# Fitting a minibinder to a basic surface of a Photobacterium integrase

A protein surface crowded with lysine and arginine poses an awkward chemical problem. Its charges invite salt bridges, but they sit on flexible side chains that water already solvates well, and a partner must reach past them to any nonpolar surface in between. The target here, a site-specific integrase from Photobacterium (possibly a single domain of it), presents such a site to a helical minibinder of 84 residues. All structures and binding outcomes below come from computation, not from experiment.

Target sequence: MKSLTEKQIKTLMHSYTAKGGSQHRKKRYQGLLNMINEIFNEEKISDLDKIGKNQIIGYWRRHRAESEKTLNEKWSVLNVLFAKLNKPEPPRPNYRMTKYLVRKEKKRVAKQLK

Starting binder sequence: SEDVRLIRKGIALLDKFLENGDVNNVEDALETLHDVEDDNAKIERGDQILVDVVLVVDDVEEKKKRVRAAKKLVEEALEDVKAQ

Computed backbone of the complex, before any changes:
């Protein structure tokens, strides 16, 4: 991620990380930076304005094995950034498919132990 | 057999998607086919295609094309299971 873009995010999210000073918010902010970095690398973009619906759906697809709680936390922080950018609410992760994929993996592991 | 019933139900749900475009039918089909006990590679390949239809593919016509391909695999699996 370019330093100018990271500075832009830090400026936009300043009130999020300053409020309460909690470790949870600092961890969620770092998770946001990691998410944006991954999206930039995977989608070959470098501008926050180019993060659209398809880029975010791609992120949820790559992280489909993560828990509903984790994905909801990521979505919440991403939504704060999008509000600061005056962008529409980002698409939500598909929790039904997330639960399905976890169930499928458990079945696959169980069959391998036979 | 229960596997034959489940596979036929899965196929019917895929046909509903092809008719009405409602991706919930694809999700229902995935959950139905998941309960099939027979380890058939064609069902597993169909499952992989259908998961991508729900999560990755945006274009309705591309979704339909891939669902038709997955349906063919599932129909072949039906014949394999019936021959047992």
């Amino acid at each position: 991620m370019k330093s100018l873009t990271e500075k832009q995010i830090k400026t936009l999210m300043h009130s999020y990380t300053a409020k309460g000073g909690s470790q949870h918010r600092k961890k969620r902010y770092q998770g946001l930076l990691n998410m944006i970095n991954e999206i930039f690398n995977e989608e070959k973009i470098s501008d926050l304005d180019k993060i659209g619906k398809n880029q975010i759906i791609g992120y949820w697809r790559r992280h489909r094995a993560e828990s509903e709680k984790t994905l909801n936390e990521k979505w919440s922080v991403l939504n704060v950034l999008f509000a600061k950018l005056n962008k529409p609410e980002p698409p939500r992760p598909n929790y039904r498919m997330t639960k399905y994929l976890v169930r499928k993996e458990k079945k696959r592991v169980a069959k391998q132990l036979k | 057999s229960e596997d034959v019933r489940l596979i036929r139900k899965g196929i019917a749900l895929l046909d509903k998607f092809l008719e009405n475009g409602d991706v919930n039918n694809v999700e229902d089909a995935l959950e139905t086919l998941h309960d099939v006990e027979d380890d058939n590679a064609k069902i597993e390949r169909g499952d992989q295609i259908l998961v991508d239809v729900v999560l990755v593919v945006d274009d309705v016509e591309e979704k339909k094309k891939r669902v038709r391909a997955a349906k063919k695999l599932v129909e072949e699996a039906l014949e394999d299971v019936k021959a047992q």

Initially, binder helix 2 sets Glu27, Asp28 and Glu31 against target Arg96, Leu30 against target Met97 and Tyr100, and His34 farther along the same target helix. In the following loop, Asp39 pairs with target Lys111. Binder helix 3 brings Glu44 and Asp47 to target Lys104, and Val51, Val54 and Leu55 to target Met97. Each trial modifies the best design so far, called the parent sequence, and is judged against it.

## The acidic side chains around the binding face

Trial 1 combines E37S and D47V, and predicted affinity falls. Binder position 37 gives up only a marginal contact with target Lys111. Asp47, however, hydrogen-bonds to target Tyr100 and forms a salt bridge with Lys104, and valine can do neither. That loss probably outweighs the contacts gained elsewhere, including salt bridges to target Arg61 and Arg103.

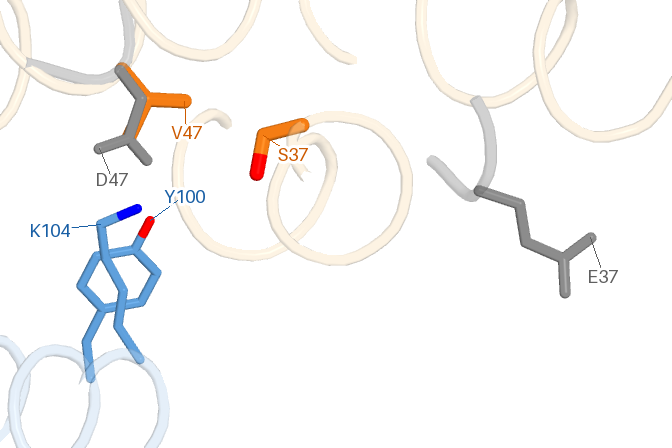
D47V and E37S with target Tyr100 and Lys104; in close-ups, old side chains are gray, new ones orange and target residues blue. Throughout, dashed lines are the polar contacts of just the one model drawn; the text goes by what most predictions agree on, which may be fewer bonds.

In trial 2, D28N, L30F and E37F are predicted to diminish binding greatly. No reliable bound arrangement emerges, so only the old contacts offer clues. Asparagine lacks the charge that pairs Asp28 with target Arg96, and phenylalanine may be too large for the place Leu30 occupies against target Met97 and Tyr100.

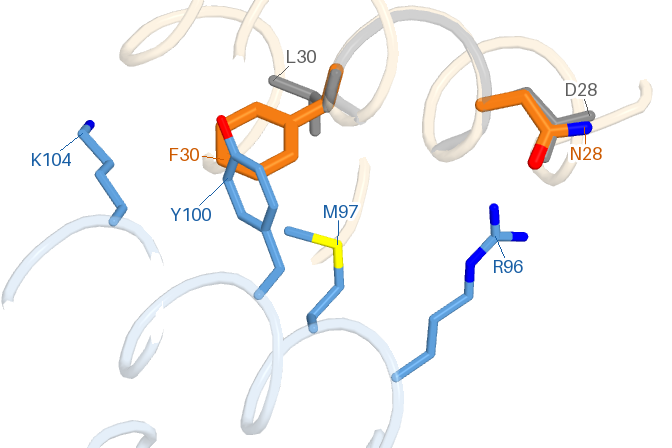
L30F and D28N, overlaid on the parent pose, with target Arg96, Met97, Tyr100 and Lys104.

D28W, H34E and D39I, in trial 3, are also predicted to be very harmful, leaving the binder's placement uncertain. They remove the carboxylates that pair with target Arg96 and Lys111, along with the ring that lies against target Tyr100. Any of these losses could contribute.

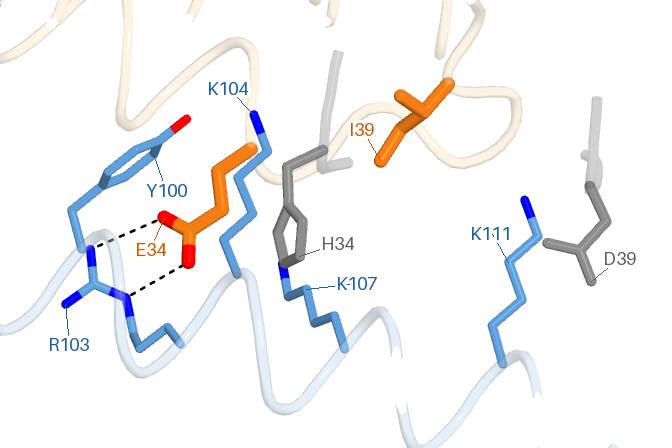
H34E and D39I with target Tyr100, Arg103, Lys104, Lys107 and Lys111.

Trial 4 introduces N24Q, E27S and D39A, and predicted affinity falls steeply, with no dependable model of the complex. Binder Asn24 only grazes the target, so the likelier causes are the lost salt bridges from Glu27 to target Arg96 and from Asp39 to target Lys111.

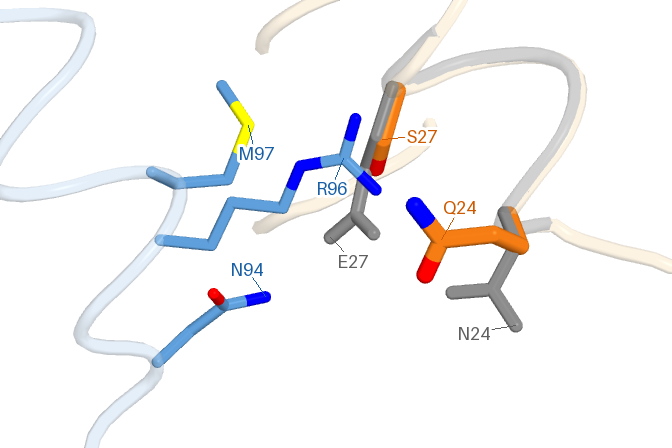
E27S and N24Q, overlaid on the parent pose, with target Asn94, Arg96 and Met97.

With E27Q, D28K and D47W in trial 5, predicted binding is again much weaker, and the binder cannot be placed with confidence. Lysine puts a positive charge where an acid faced target Arg96, while tryptophan cannot reproduce the pairing of Asp47 with target Lys104. The starting design remains the parent sequence.

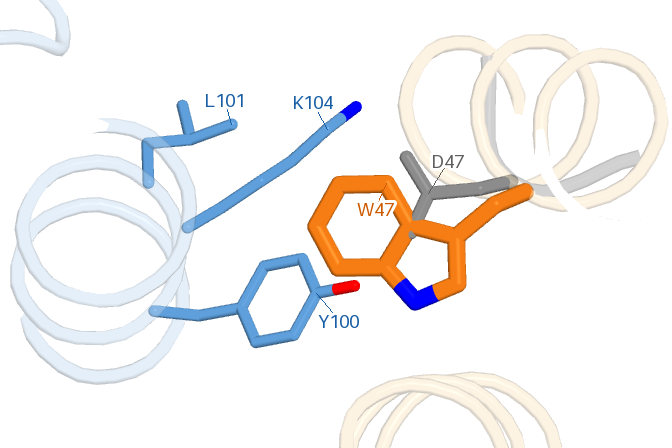
D47W, overlaid on the parent pose, with target Tyr100, Leu101 and Lys104.

## Helices 2 and 3 and the loop between them

Trial 6 makes the replacements Q48D and V56M, which are predicted to boost binding. Where Gln48 merely brushed target Lys104, Asp48 forms a salt bridge, although binder Glu44 loses its own. Val56 had no stable contact, whereas the longer Met56 reaches target Asn54 and Ile57, plausibly extending the buried surface. Both replacements enter the parent sequence.

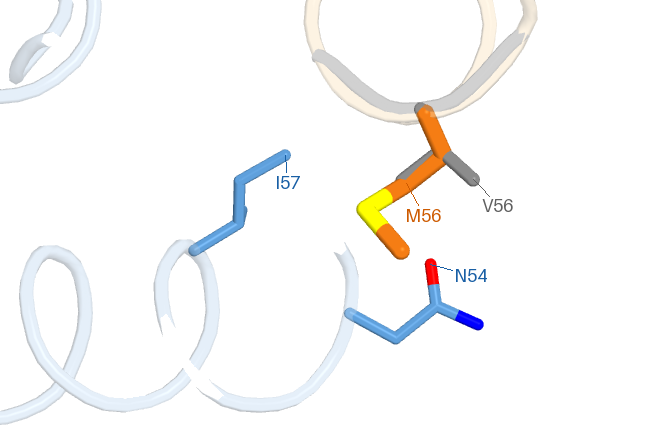
V56M with target Asn54 and Ile57.

Trial 7 tests E27L, D28W and E31R, and predicted affinity drops sharply. No trustworthy pose results, but the old contacts suggest a reason: every carboxylate paired with target Arg96 is gone, and the new binder arginine may repel it.

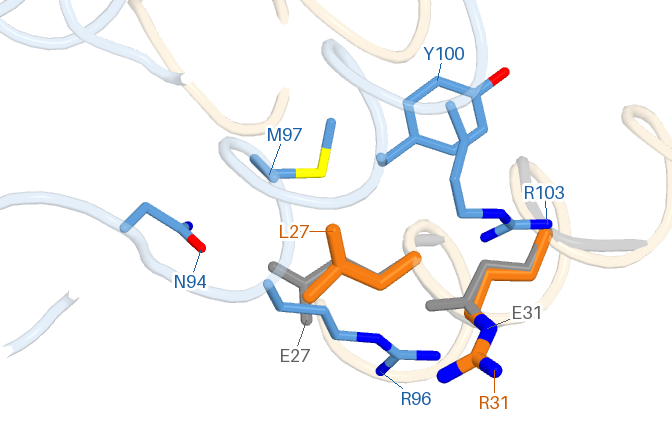
E27L and E31R, overlaid on the parent pose, with target Asn94, Arg96, Met97, Tyr100 and Arg103.

For H34L, E37D and D39M in trial 8, predicted affinity rises. Leu34 keeps histidine's packing against target Tyr100, Arg103 and Lys104 and the backbone hydrogen bond to Lys107. Leucine may suit this spot because long basic side chains have nonpolar stems. In the binder loop, Asp37 gains a backbone hydrogen bond to target Lys111, while Met39 gives up the salt bridge there for a glancing contact. Binder Asp47 also loses its bridge to target Lys104, so the contacts do not fully explain the gain. All three replacements are carried forward.

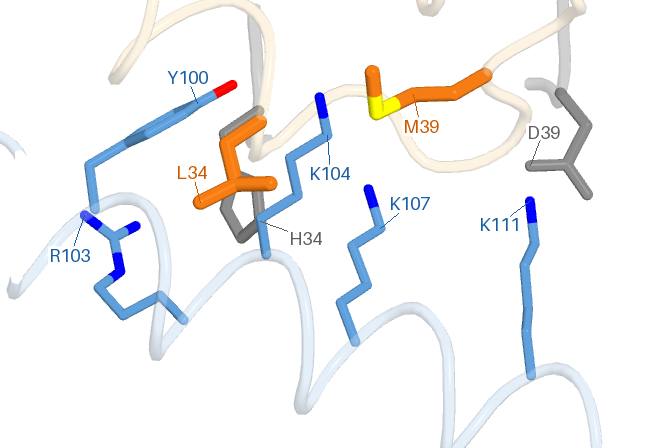
H34L and D39M with target Tyr100, Arg103, Lys104, Lys107 and Lys111.

N24D, V51I and M56Y, in trial 9, are predicted to be strongly harmful and yield no convincing complex. In the parent sequence, Val51 rests on target Met97 and Met56 on target Asn54 and Ile57. Bulkier side chains may crowd either site.

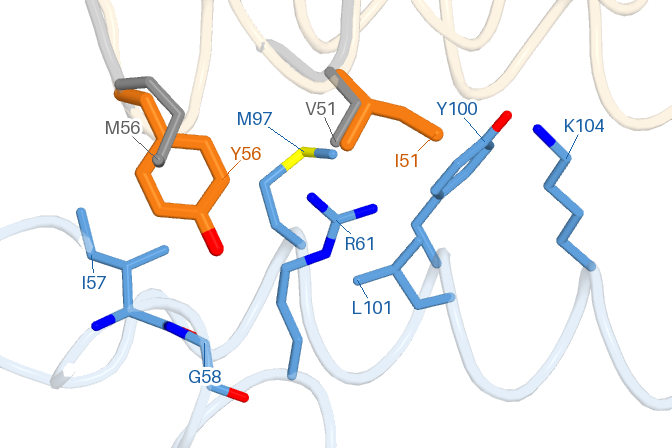
V51I and M56Y, overlaid on the parent pose, with target residues including Ile57, Arg61, Met97 and Leu101.

## The contacts with target Arg96 and Lys104

Trial 10 brings together E27T, E44D and D47S, a set predicted to be harmless but of no clear benefit. Thr27 still lies against target Arg96, without glutamate's salt bridge or its hydrogen bond to target Asn94. Asp44, like the glutamate before it, hardly reaches target Lys104, and Ser47 loses the hydrogen bond to target Tyr100. The parent sequence stays as it is.

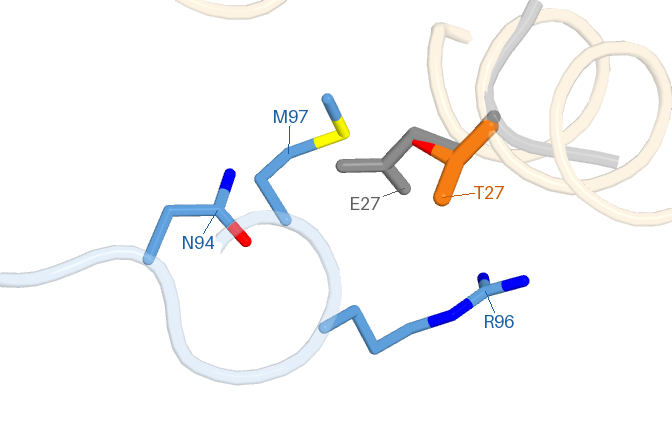
E27T with target Asn94, Arg96 and Met97.

Trial 11 repeats E27T and E44D, now with D80E, and is predicted to boost binding. Thr27 behaves as before, but Asp44 takes over the salt bridge to target Lys104 from binder Asp48. Binder Met39 settles against target Lys107 and Lys111, with a backbone hydrogen bond to the latter. Position 80, on helix 4, makes no lasting target contact with either side chain. Keeping Asp47 is therefore a plausible reason for the advantage over trial 10, although an indirect effect of Glu80 cannot be excluded. This variant becomes the parent sequence.

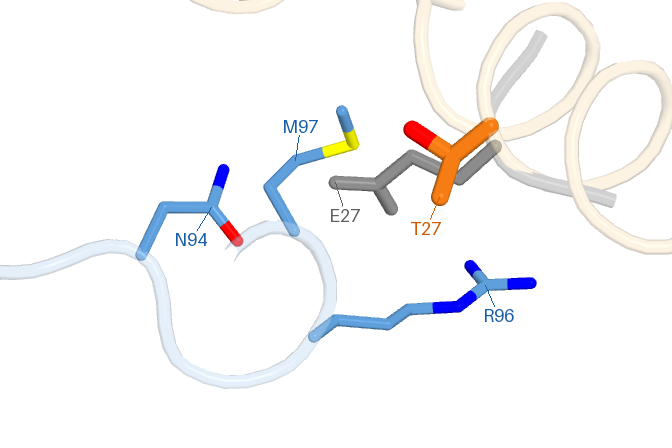
E27T in this variant, beside target Asn94, Arg96 and Met97.

## The nonpolar contacts around target Ile57, Met97 and Tyr100

In trial 12, L34F and M56I are predicted to diminish binding. Phe34 retains leucine's contacts and adds packing against target Lys107, but neighbouring binder Asp35 loses a salt bridge to target Arg103. Ile56 only skims target Lys53, Asn54 and Ile57, where Met56 provided packing and a backbone hydrogen bond. The shorter, branched side chain appears to lack the necessary reach.

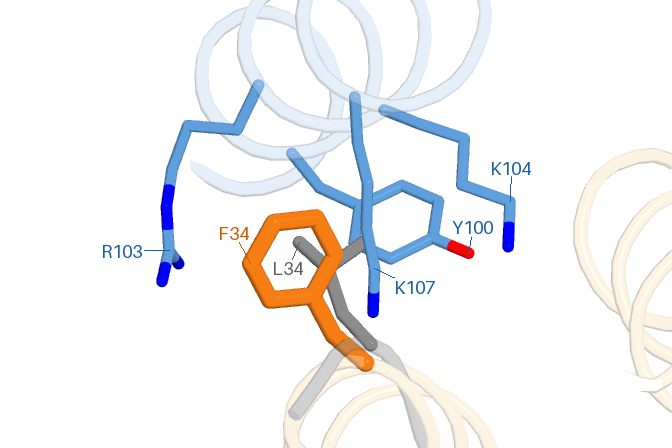
L34F with target Tyr100, Arg103, Lys104 and Lys107.

Trial 13 pairs L33F with L55F, and predicted affinity falls a long way. Binder position 33 loses a faint contact with target Lys107. Leu55 spans target Ile57, Arg61, Asn94 and Met97, whereas Phe55 leaves the first two and picks up Leu101. The binder's Met39 also loosens, and its Asp48 loses a salt bridge to target Arg108, suggesting that the added bulk disturbs the wider fit.

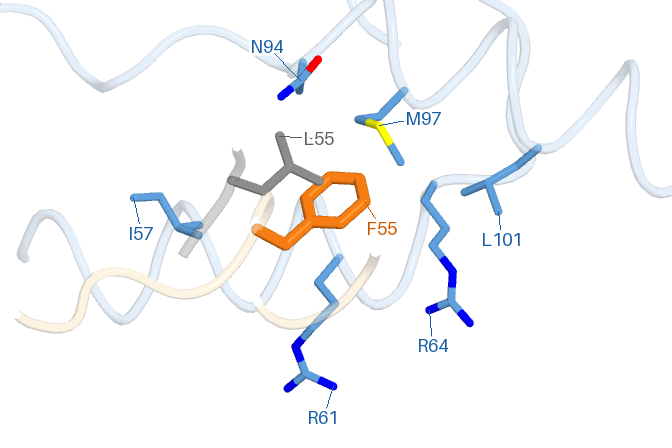
L55F with target Ile57, Arg61, Arg64, Asn94, Met97 and Leu101.

The replacements of trial 14, D28Y, D48N and L55S, are predicted to be severely harmful. The bound geometry is unresolved, but the variant lacks the charges that paired with target Arg96 and Arg108, and serine is probably too small and polar to fill the place of Leu55.

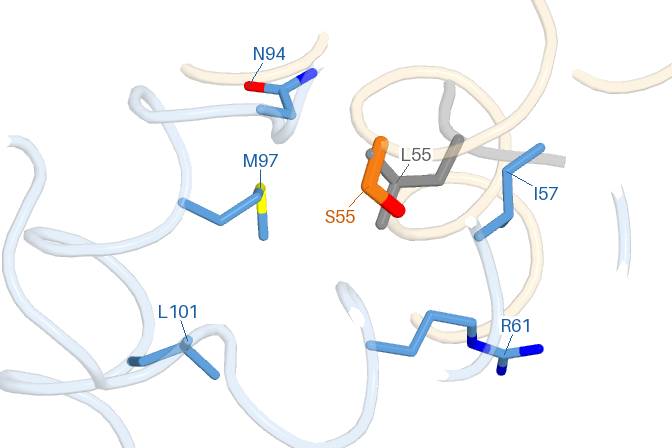
L55S with target Ile57, Arg61, Asn94, Met97 and Leu101.

T27I, V36S and L55Y lower predicted affinity in trial 15. Locally, little looks amiss: Ile27 adds packing against target Met97, Ser36 keeps valine's backbone hydrogen bond to target Lys107, and Tyr55 exchanges target Arg61 for Pro91. Despite some new contacts elsewhere, binder Met39 loses much of its hold and Asp44 its bridge to target Lys104, which may account for the decline.

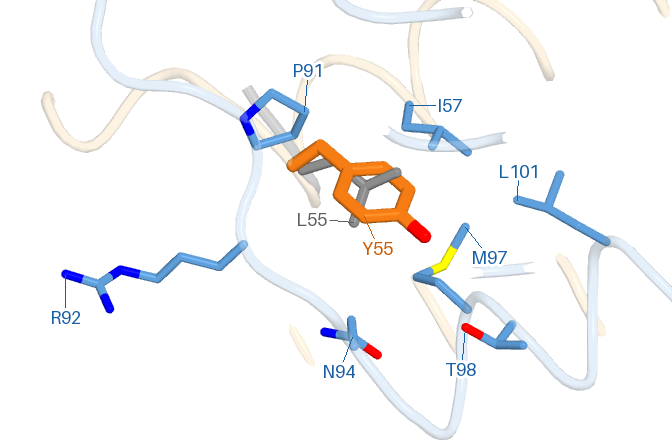
L55Y with target residues including Ile57, Pro91, Asn94 and Met97.

Trial 16, with L55M and M56Q, is predicted to diminish binding greatly. Met55 keeps target Ile57 and Met97 but not Arg61 or Asn94, and polar Gln56 scarcely meets the surface that methionine covered. Distant bonds to target Arg108 and Lys111 also disappear. Since both replacements lie at the end of helix 3, that end seems to anchor the binder.

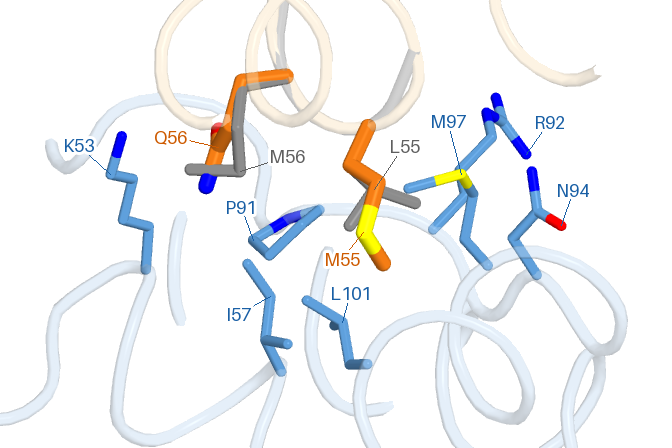
L55M and M56Q with target residues including Lys53, Ile57, Asn94 and Met97.

## The polar rim of the interface

Trial 17 makes the seemingly mild replacements D28E, D35S and D44N, and predicted affinity plunges. The respective salt bridges to target Arg96, Arg103 and Lys104 vanish as the binder shifts, leaving Ser35 near target Arg61, Arg64 and Met97, and Asn44 hydrogen-bonded to target Arg96. These aspartates may therefore help to set the binder's position along the target helix.

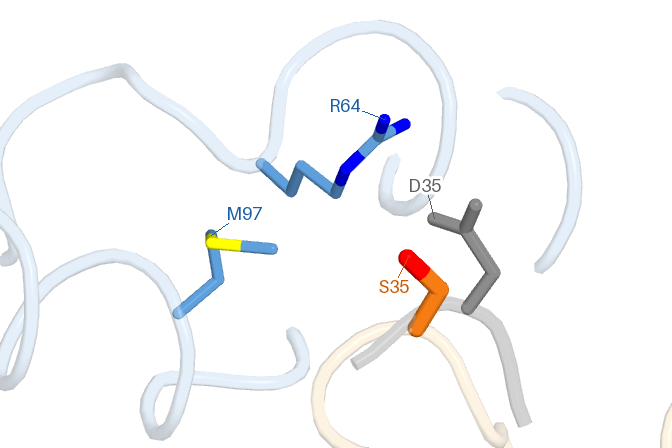
D35S with target Arg64 and Met97.

In trial 18, T27Y, D47L and K63R are predicted to be very harmful. Tyr27 gains a hydrogen bond to target Asn94 and packing against Met97, while binder position 63 stays out of steady contact. Leu47, however, forfeits aspartate's bonds to target Tyr100 and Lys104, and binder Leu30 and Met39 both lose packing. The result resembles trial 1, which also placed a nonpolar residue at position 47.

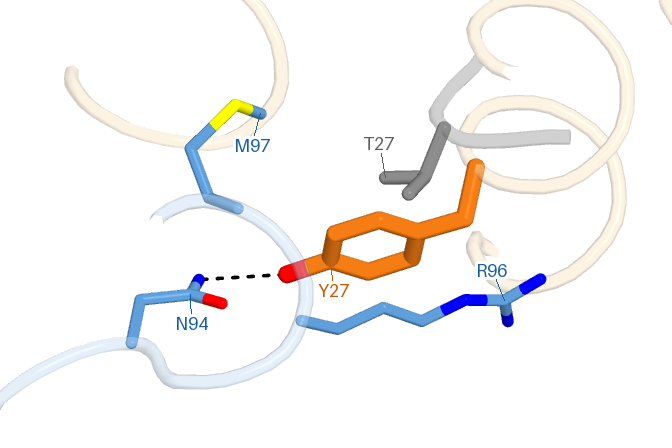
T27Y with target Asn94, Arg96 and Met97.

## What the site asks of a binder

The best design is that of trial 11, which carries E27T, H34L, E37D, D39M, E44D, Q48D, V56M and D80E. Its interface is modelled with confidence, and its predicted binding is far better than that of the starting design.

Final binder sequence: SEDVRLIRKGIALLDKFLENGDVNNVTDALETLLDVDDMNAKIDRGDDILVDVVLMVDDVEEKKKRVRAAKKLVEEALEEVKAQ

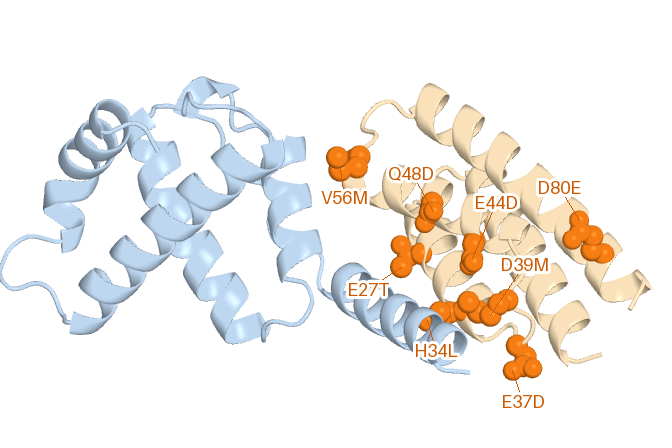
The whole final complex, with the target pale blue, the binder pale orange and side chains that differ from the start as orange spheres.

The predictions favor a nonpolar centre built from aliphatic side chains of moderate size. Binder Leu30, Val51, Val54 and Leu55 surround target Met97, Leu34 lies on target Tyr100 and the nearby basic side chains, and Met56 reaches target Asn54 and Ile57. At the other end, the binder loop holds target Lys107 and Lys111 through backbone hydrogen bonds and the packing of Met39.

Around this centre, they favor acids placed opposite particular basic residues. Binder Asp28 and Glu31 meet target Arg96, and Asp35 meets target Arg103. Binder Asp44 and Asp47 share target Lys104, with Asp47 also bonding to target Tyr100, while binder Asp48, Asp52 and Asp58 pair with target Arg108, Arg61 and Lys53, respectively. Not every acid is required, since those at positions 27 and 39 are given up in improved designs.

Because replacements always come in groups, lessons about single positions remain inferences. With that reservation, the predictions argue against stripping several acids at once, placing positive charge opposite target Arg96, replacing binder Asp28 or making position 47 nonpolar. They also disfavor aromatic side chains at binder positions 30, 34, 55 and 56, and polar ones in place of Leu55 or Met56.